Client: The target is Tudor domain-containing protein 7, with this sequence: ENLYFQGMLEGDLVSKMLRAVLQSHKNGVALPRLQGEYRSLTGDWIPFKQLGFPTLEAYLRSVPAVVRIETSRSGEITCYAMACTETAR

The starting nanobody is: QVQLVQSGGGLVQAGGSLRLSCAASVRDLIIISMGWYRQAPGKQRELVADIYLRGSTKYADSGKGRFTISRDNAKNTVYLQMNRLKPEDTAVYYCHALLLGDGVFSAWGQGTQVTVSS

Predicted complex (target, then binder):
């Protein structure tokens, strides 16, 4: 047990780290690169299976307050930080 | 918000060992990683070792196999065990923390001198 986070659920911690990763990439992060960027910041992978999801994409779609997902016509997925307000556009 | 207080260091003969400690005092911040950098006279500060949130570690080549980073989560403290010390390890060692508040930022300890004599 990591006592640094005893007052915080593991999912909340992952959400905060994911937000930090995405906020540092204003042009978005392609889905295939997201785990690498997350690991670069945190030293760990996004633990989507431990959080109860069969795929990374399923987890990301479960946190729309954190991640905005855009899919291109060719099916490519890009992830962006979810803005706290509608000020971005 | 954050204070990093180092202890340990000093003078040691070549082949000896030292253990550095760094206690973090943080409020309303997440510690992403903690570790040590070192700076010898006339050189740039360089990474020695990091330990991340979930316990994964990273070591610079210069100390690999001789240095071990660890932590005590109950005390919010990280340790650097330095074995088989060489004169080339002489430097000021700085505790470092990578923190998440509103954004990501670094905090540094005060530094401690490690001197390895032949």
């Amino acid at each position: 047990e990591n006592l640094y986070f005893q007052g915080m659920l593991e999912g909340d911690l992952v959400s905060k780290m994911l937000r930090a990763v995405l906020q540092s990439h204003k042009n978005g992060v392609a889905l295939p690169r997201l785990q690498g960027e997350y690991r670069s910041l945190t030293g760990d992978w996004i633990p989507f299976k431990q959080l109860g999801f069969p795929t990374l994409e399923a987890y990301l779609r479960s946190v729309p307050a954190v991640v905005r997902i855009e899919t291109s016509r060719s099916g490519e997925i890009t992830c962006y930080a979810m803005a706290c307000t509608e000020t971005a556009r | 918000q954050v204070q990093l207080v180092q202890s340990g260091g000093g003078l040691v003969q070549a082949g000896g060992s030292l253990r550095l400690s760094c206690a973090a005092s943080v409020r309303d911040l997440i510690i992403i990683s903690m570790g040590w950098y070192r700076q010898a006279p006339g050189k740039q500060r360089e990474l020695v070792a990091d330990i991340y949130l979930r316990g994964s570690t990273k070591y610079a080549d210069s100390g690999k196999g001789r240095f071990t980073i660890s932590r005590d989560n109950a005390k919010n403290t990280v340790y650097l065990q330095m074995n088989r010390l060489k004169p080339e390890d002489t430097a000021v060692y700085y505790c470092h923390a990578l923190l998440l508040g509103d954004g990501v930022f670094s905090a540094w300890g005060q530094g401690t001198q490690v001197t390895v004599s032949s």

How does it sit, numbering each chain sequentially?

Consultant: All structures and outcomes here are computed predictions, with no experimental measurements behind them. In CDR1, Ile30 rests on target Leu13 and Lys16, and Ile32 on target Met17 and Leu41, all helical residues. In CDR2, Tyr52 meets target Thr42 and Gly43, Leu53 meets target Phe5 and Leu13, Arg54 pairs with target Glu10, and Ser56 hydrogen-bonds to target Gly43. CDR3 lays Leu100 against target Lys16 and Ala20, and Val104 against target Leu41. Framework Asn73 touches target Asn2.

Client: The first candidate combines I31V and L53I. Ile31 grazes target Phe5, while Leu53 contacts target Phe5 and Leu13. What happens?

Consultant: The pair is predicted to be beneficial and becomes the incumbent, the best design so far. Val31 has no lasting contact, while Ile53 keeps both partners and adds target Met17. That extra hydrophobic packing may help, though neither change is isolated.

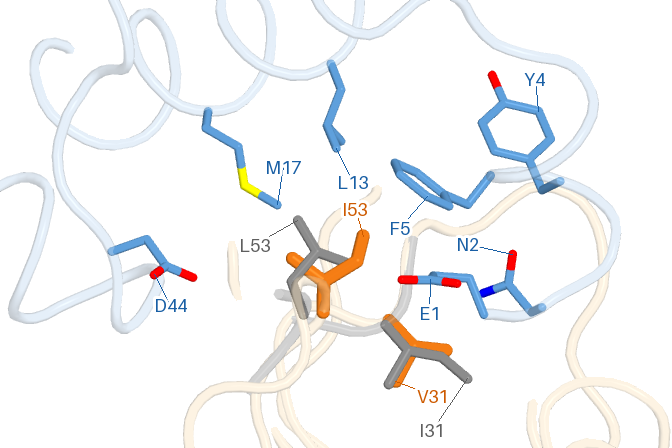
L53I and I31V near target Phe5, Leu13 and Met17, with old side chains gray, new ones orange and target residues blue. These views use one predicted model apiece and draw its polar contacts as dashes; only those that persist from model to model count as bonds in the text.

Client: What about Y52Q, where the tyrosine lies against target Thr42 and Gly43?

Consultant: It is predicted to be strongly deleterious. No reliable pose emerges, perhaps because a flexible, polar glutamine cannot replace the ring's broad packing surface.

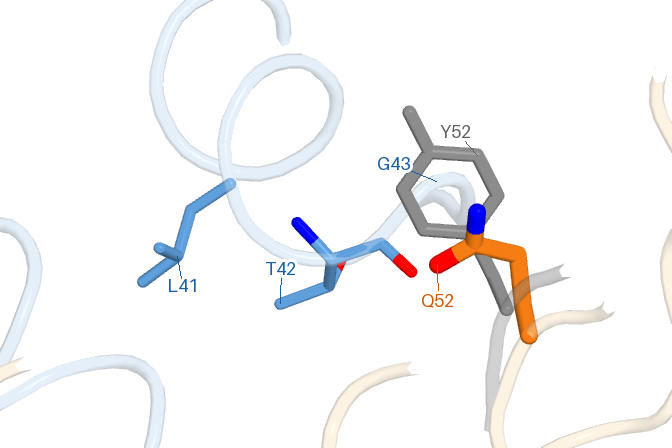
Y52Q beside target Leu41, Thr42 and Gly43.

Client: And I30H with S56Y? Ile30 touches target Met8, Leu13 and Lys16, and Ser56 hydrogen-bonds to the backbone of target Gly43.

Consultant: The prediction is strongly deleterious, with no dependable pose. Histidine may be too polar for that patch, tyrosine too large for serine's place, or both.

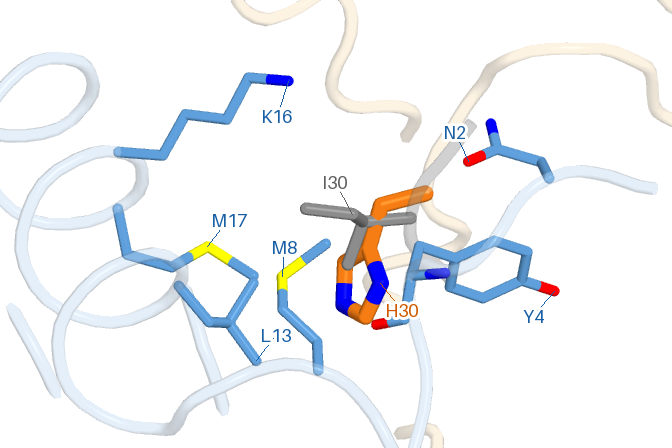
I30H near target Met8, Leu13 and Lys16.

Client: Ile32 sits against target Met17 and Leu41. How does I32L fare?

Consultant: This change is predicted to be deleterious. Leucine reaches the same residues, so the contacts don't explain it. Isoleucine's branching near the backbone may fit better.

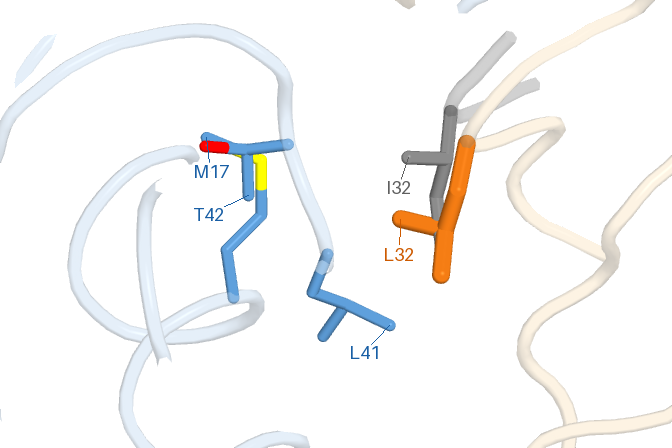
I32L with target Met17 and Leu41.

Client: In CDR3, Leu98 only brushes target Leu41. What does L98I do?

Consultant: It is predicted to be neutral, so the incumbent stays. Ile98 is equally peripheral. The pose shifts and the backbones of binder Leu29 and Val31 hydrogen-bond to target Gln6, without a net gain.

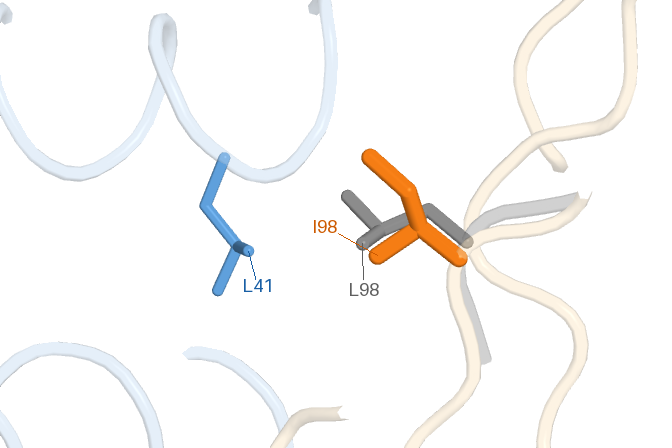
L98I beside target Leu41.

Client: Next come V31H and Y52P. Val31 has no stable partner, and Tyr52 covers target Thr42 and Gly43.

Consultant: Together they are predicted to be strongly deleterious, and the binder cannot be placed reliably. Losing the ring is a plausible cause, as with Y52Q, though proline's backbone constraint or the histidine could contribute.

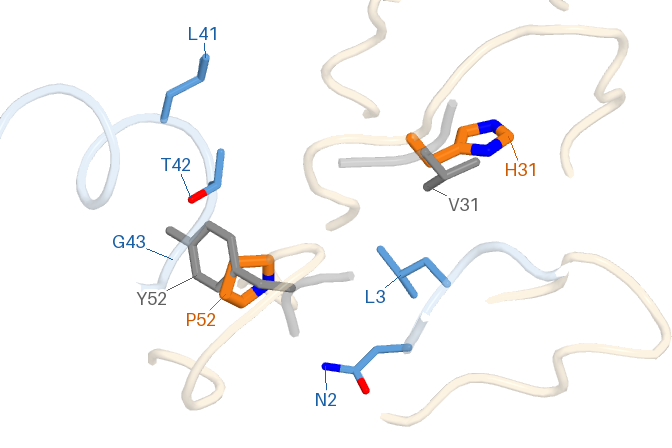
Y52P and V31H near target Leu3, Thr42 and Gly43.

Client: Arg54 forms a salt bridge with target Glu10 and touches target Asp44. What about R54F?

Consultant: This candidate is predicted to be beneficial and takes over as incumbent. Phe54 contacts target Leu13, Val14, Met17, Thr42 and Asp44. Binder Ser56 gains a hydrogen bond to target Asp44, while Ile53 leaves target Phe5. Covering that largely hydrophobic surface probably outweighs the salt bridge.

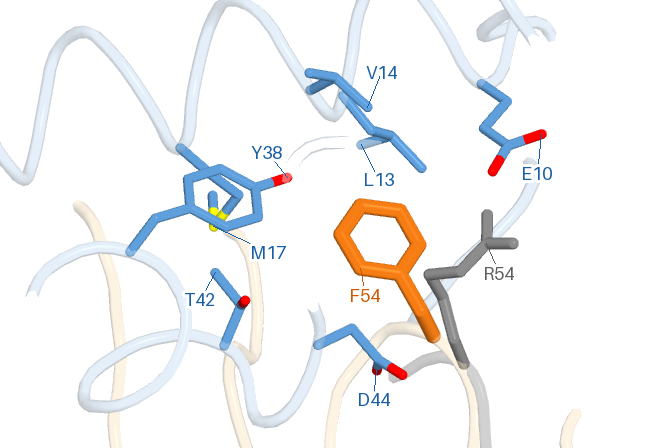
R54F among target Glu10, Leu13, Val14, Met17 and Asp44.

Client: And I32P, replacing the isoleucine on target Met17 and Leu41?

Consultant: A strongly deleterious effect is predicted. Proline keeps both contacts, but the pose moves and binder Leu100 reaches target Met17. Proline's rigid backbone may distort CDR1.

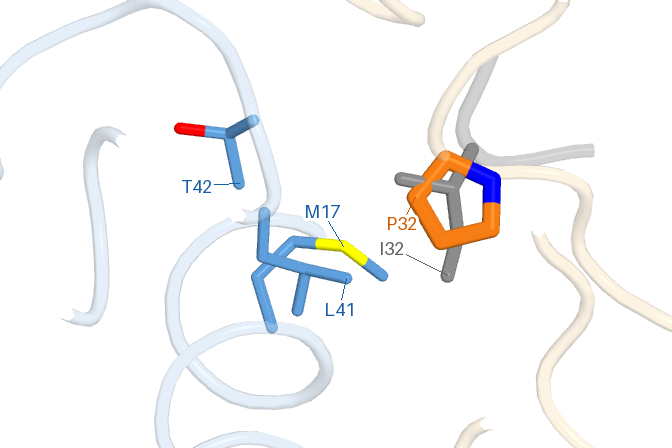
I32P near target Met17 and Leu41.

Client: Now take V31R with Y52F. In the incumbent, Val31 touches target Leu3, and Tyr52 touches target Leu41, Thr42 and Gly43.

Consultant: The combination is predicted to be strongly beneficial, and both changes carry forward. In a shifted pose, Arg31 lies against target Gln6 and makes a backbone hydrogen bond with it. Phe52 retains target Thr42 and Gly43, and Phe54 adds target Phe5. Tyrosine's hydroxyl seems dispensable, but neither change can take sole credit.

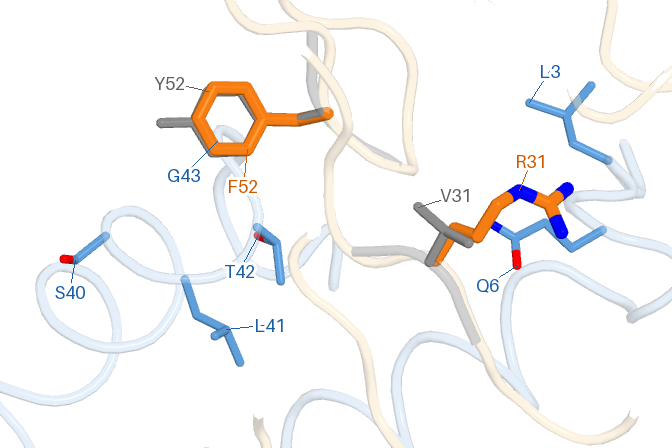
Y52F and V31R with target Leu3, Gln6, Thr42 and Gly43.

Client: What of F54Y with G55S? Phe54 spans target Phe5, Leu13, Val14, Met17, Thr42 and Asp44, while Gly55 skims target Asp44.

Consultant: They are predicted to be deleterious. Tyr54 hydrogen-bonds to target Tyr38 but loses target Val14 and Met17, and Ser55 holds no steady contact. The hydroxyl may draw the ring off the hydrophobic patch, or the loop may need glycine's flexibility.

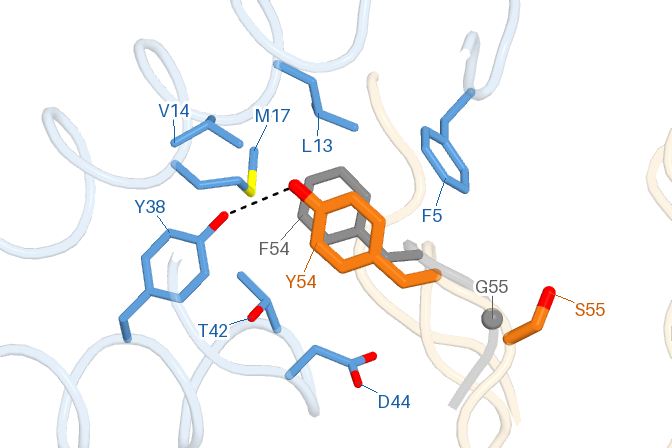
F54Y and G55S near target Val14, Met17, Tyr38 and Asp44.

Client: How does I32T do, at the contact with target Met17 and Leu41?

Consultant: The predicted effect is strongly deleterious. Threonine keeps those partners, but binder Arg31 loses target Gln6. Threonine branches like isoleucine yet is smaller and polar, so branching alone seems insufficient.

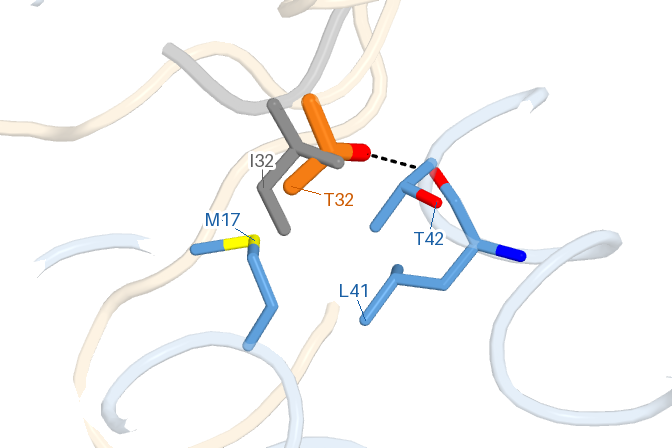
I32T beside target Met17 and Leu41.

Client: Ile30 now leans on target Leu13, Lys16 and Met17. What follows from I30V?

Consultant: It is predicted to be strongly deleterious. Val30 loses all three and touches target Met8 instead. One carbon shorter, it apparently cannot reach the helix.

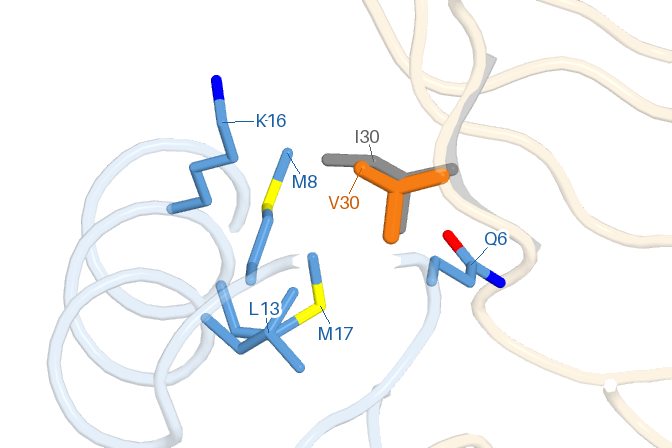
I30V with target Met8, Leu13, Lys16 and Met17.

Client: Consider I53E with S56Y. Ile53 contacts target Leu13, and Ser56 hydrogen-bonds to target Gly43 and Asp44.

Consultant: This pair is predicted to be strongly deleterious, leaving no trustworthy pose. Burying a charge against leucine is probably costly, but S56Y also appears in an earlier candidate lacking a pose, so either could be responsible.

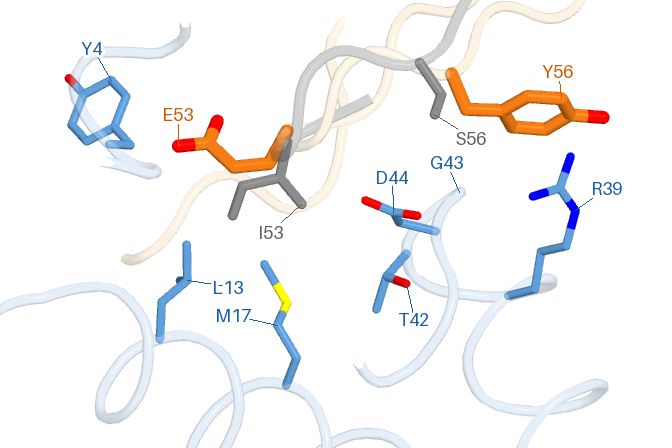
I53E and S56Y near target Leu13, Gly43 and Asp44.

Client: And R31I with L98N? Arg31 engages target Gln6, while Leu98 hardly reaches target Leu41.

Consultant: The prediction is deleterious. Neither new residue keeps a stable contact. Losing target Gln6 may matter, although the asparagine's effect cannot be separated.

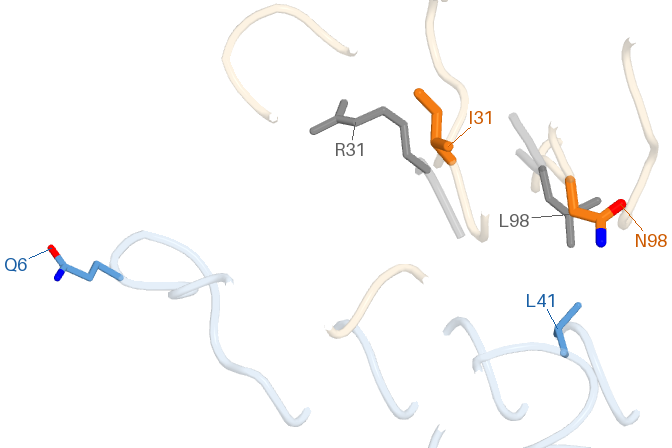
R31I and L98N with target Gln6 and Leu41.

Client: What about I32W with F52M? Ile32 meets target Met17 and Leu41, and Phe52 meets target Thr42 and Gly43.

Consultant: These changes are predicted to be strongly deleterious, and no convincing pose results. Tryptophan may crowd a position sensitive to shape, while methionine removes a seemingly useful ring.

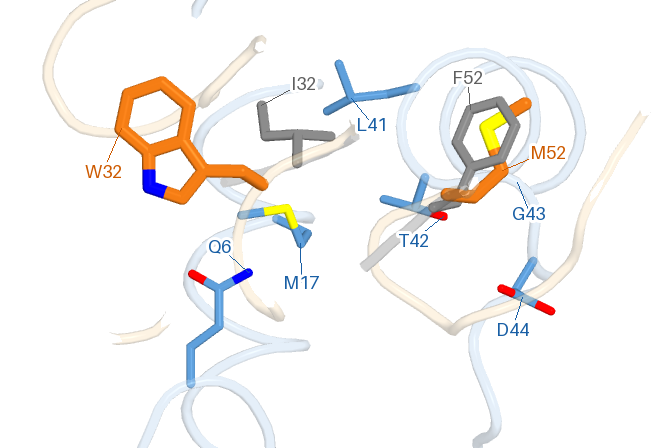
F52M and I32W, laid onto the incumbent's pose, near target Met17, Leu41 and Thr42.

Client: Another candidate pairs R31G with F54W. Arg31 contacts target Gln6, and Phe54 covers the patch around target Leu13, Val14 and Met17.

Consultant: A strongly deleterious result is predicted. Gly31 has no lasting partner, and Trp54 keeps only target Leu13, Met17 and Asp44. Binder Ser56 also loses its bond to target Asp44. The larger ring may fit poorly, and glycine may loosen CDR1.

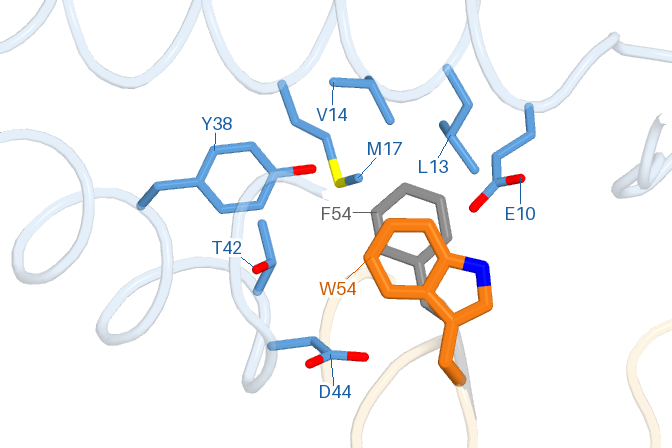
F54W among target Leu13, Val14, Met17 and Asp44.

Client: Ser56 hydrogen-bonds to the backbone of target Gly43 and to target Asp44. How does S56A compare?

Consultant: It is predicted to be neutral, and the incumbent keeps serine. Ala56 simply rests on target Gly43, while binder Phe52 adds target Leu41. The hydrogen bonds seem to contribute little overall, perhaps because water competes for them.

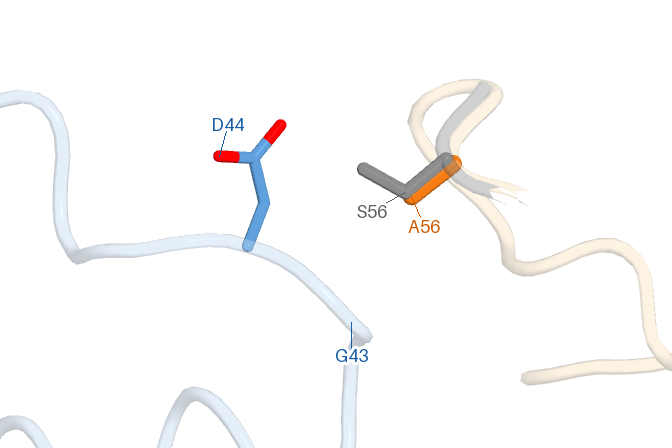
S56A beside target Gly43 and Asp44.

Client: And S56L, replacing that same hydrogen-bonding serine?

Consultant: Leucine is predicted to be strongly deleterious. It also touches target Gly43, but binder Phe54 loses target Val14 and Met17. Since alanine is tolerated, the likely problem is bulk that dislodges the nearby ring.

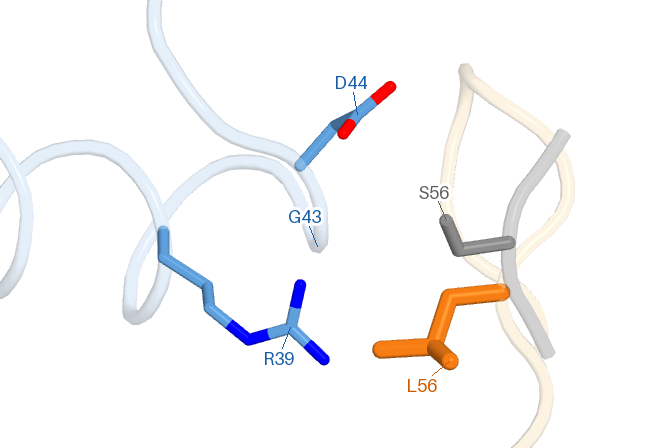
S56L near target Arg39, Gly43 and Asp44.

Client: Which design is best overall?

Consultant: The one carrying I31R, Y52F, L53I and R54F relative to the start. Its interface is modelled confidently, and the changes together are predicted to be strongly beneficial. Its sequence is: QVQLVQSGGGLVQAGGSLRLSCAASVRDLIRISMGWYRQAPGKQRELVADIFIFGSTKYADSGKGRFTISRDNAKNTVYLQMNRLKPEDTAVYYCHALLLGDGVFSAWGQGTQVTVSS

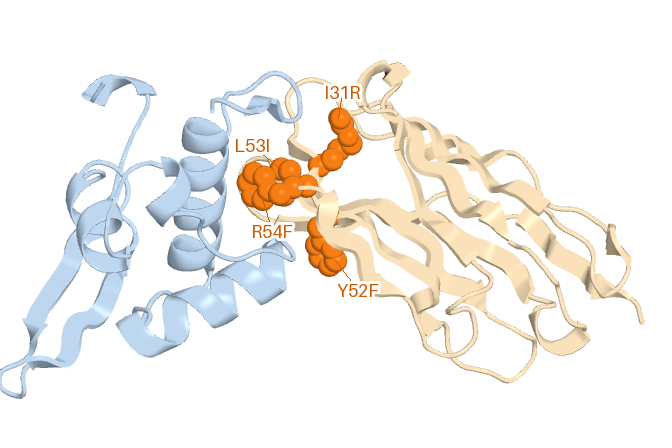
The final complex, with the target pale blue, the binder pale orange and side chains that differ from the start as orange spheres.

Client: So what does this target want from a binder?

Consultant: The predictions favor closely fitted hydrophobic side chains over target Leu13, Val14, Met17 and Leu41. On the binder, that means isoleucine at 30 and 32, where even conservative changes cost, and phenylalanine at 54. They also favor an aromatic ring at 52 and a small residue at 56. Arg31, beside target Gln6, and Ile53 belong to the best design, though their support comes only from paired changes. Binder Leu100 and Val104 add packing, but no candidate varies them.

The predictions argue against shortening 30, reshaping 32, removing the ring at 52 or adding bulk at 56. Less certainly, they disfavor a negative charge at 53 and a larger or more polar ring at 54.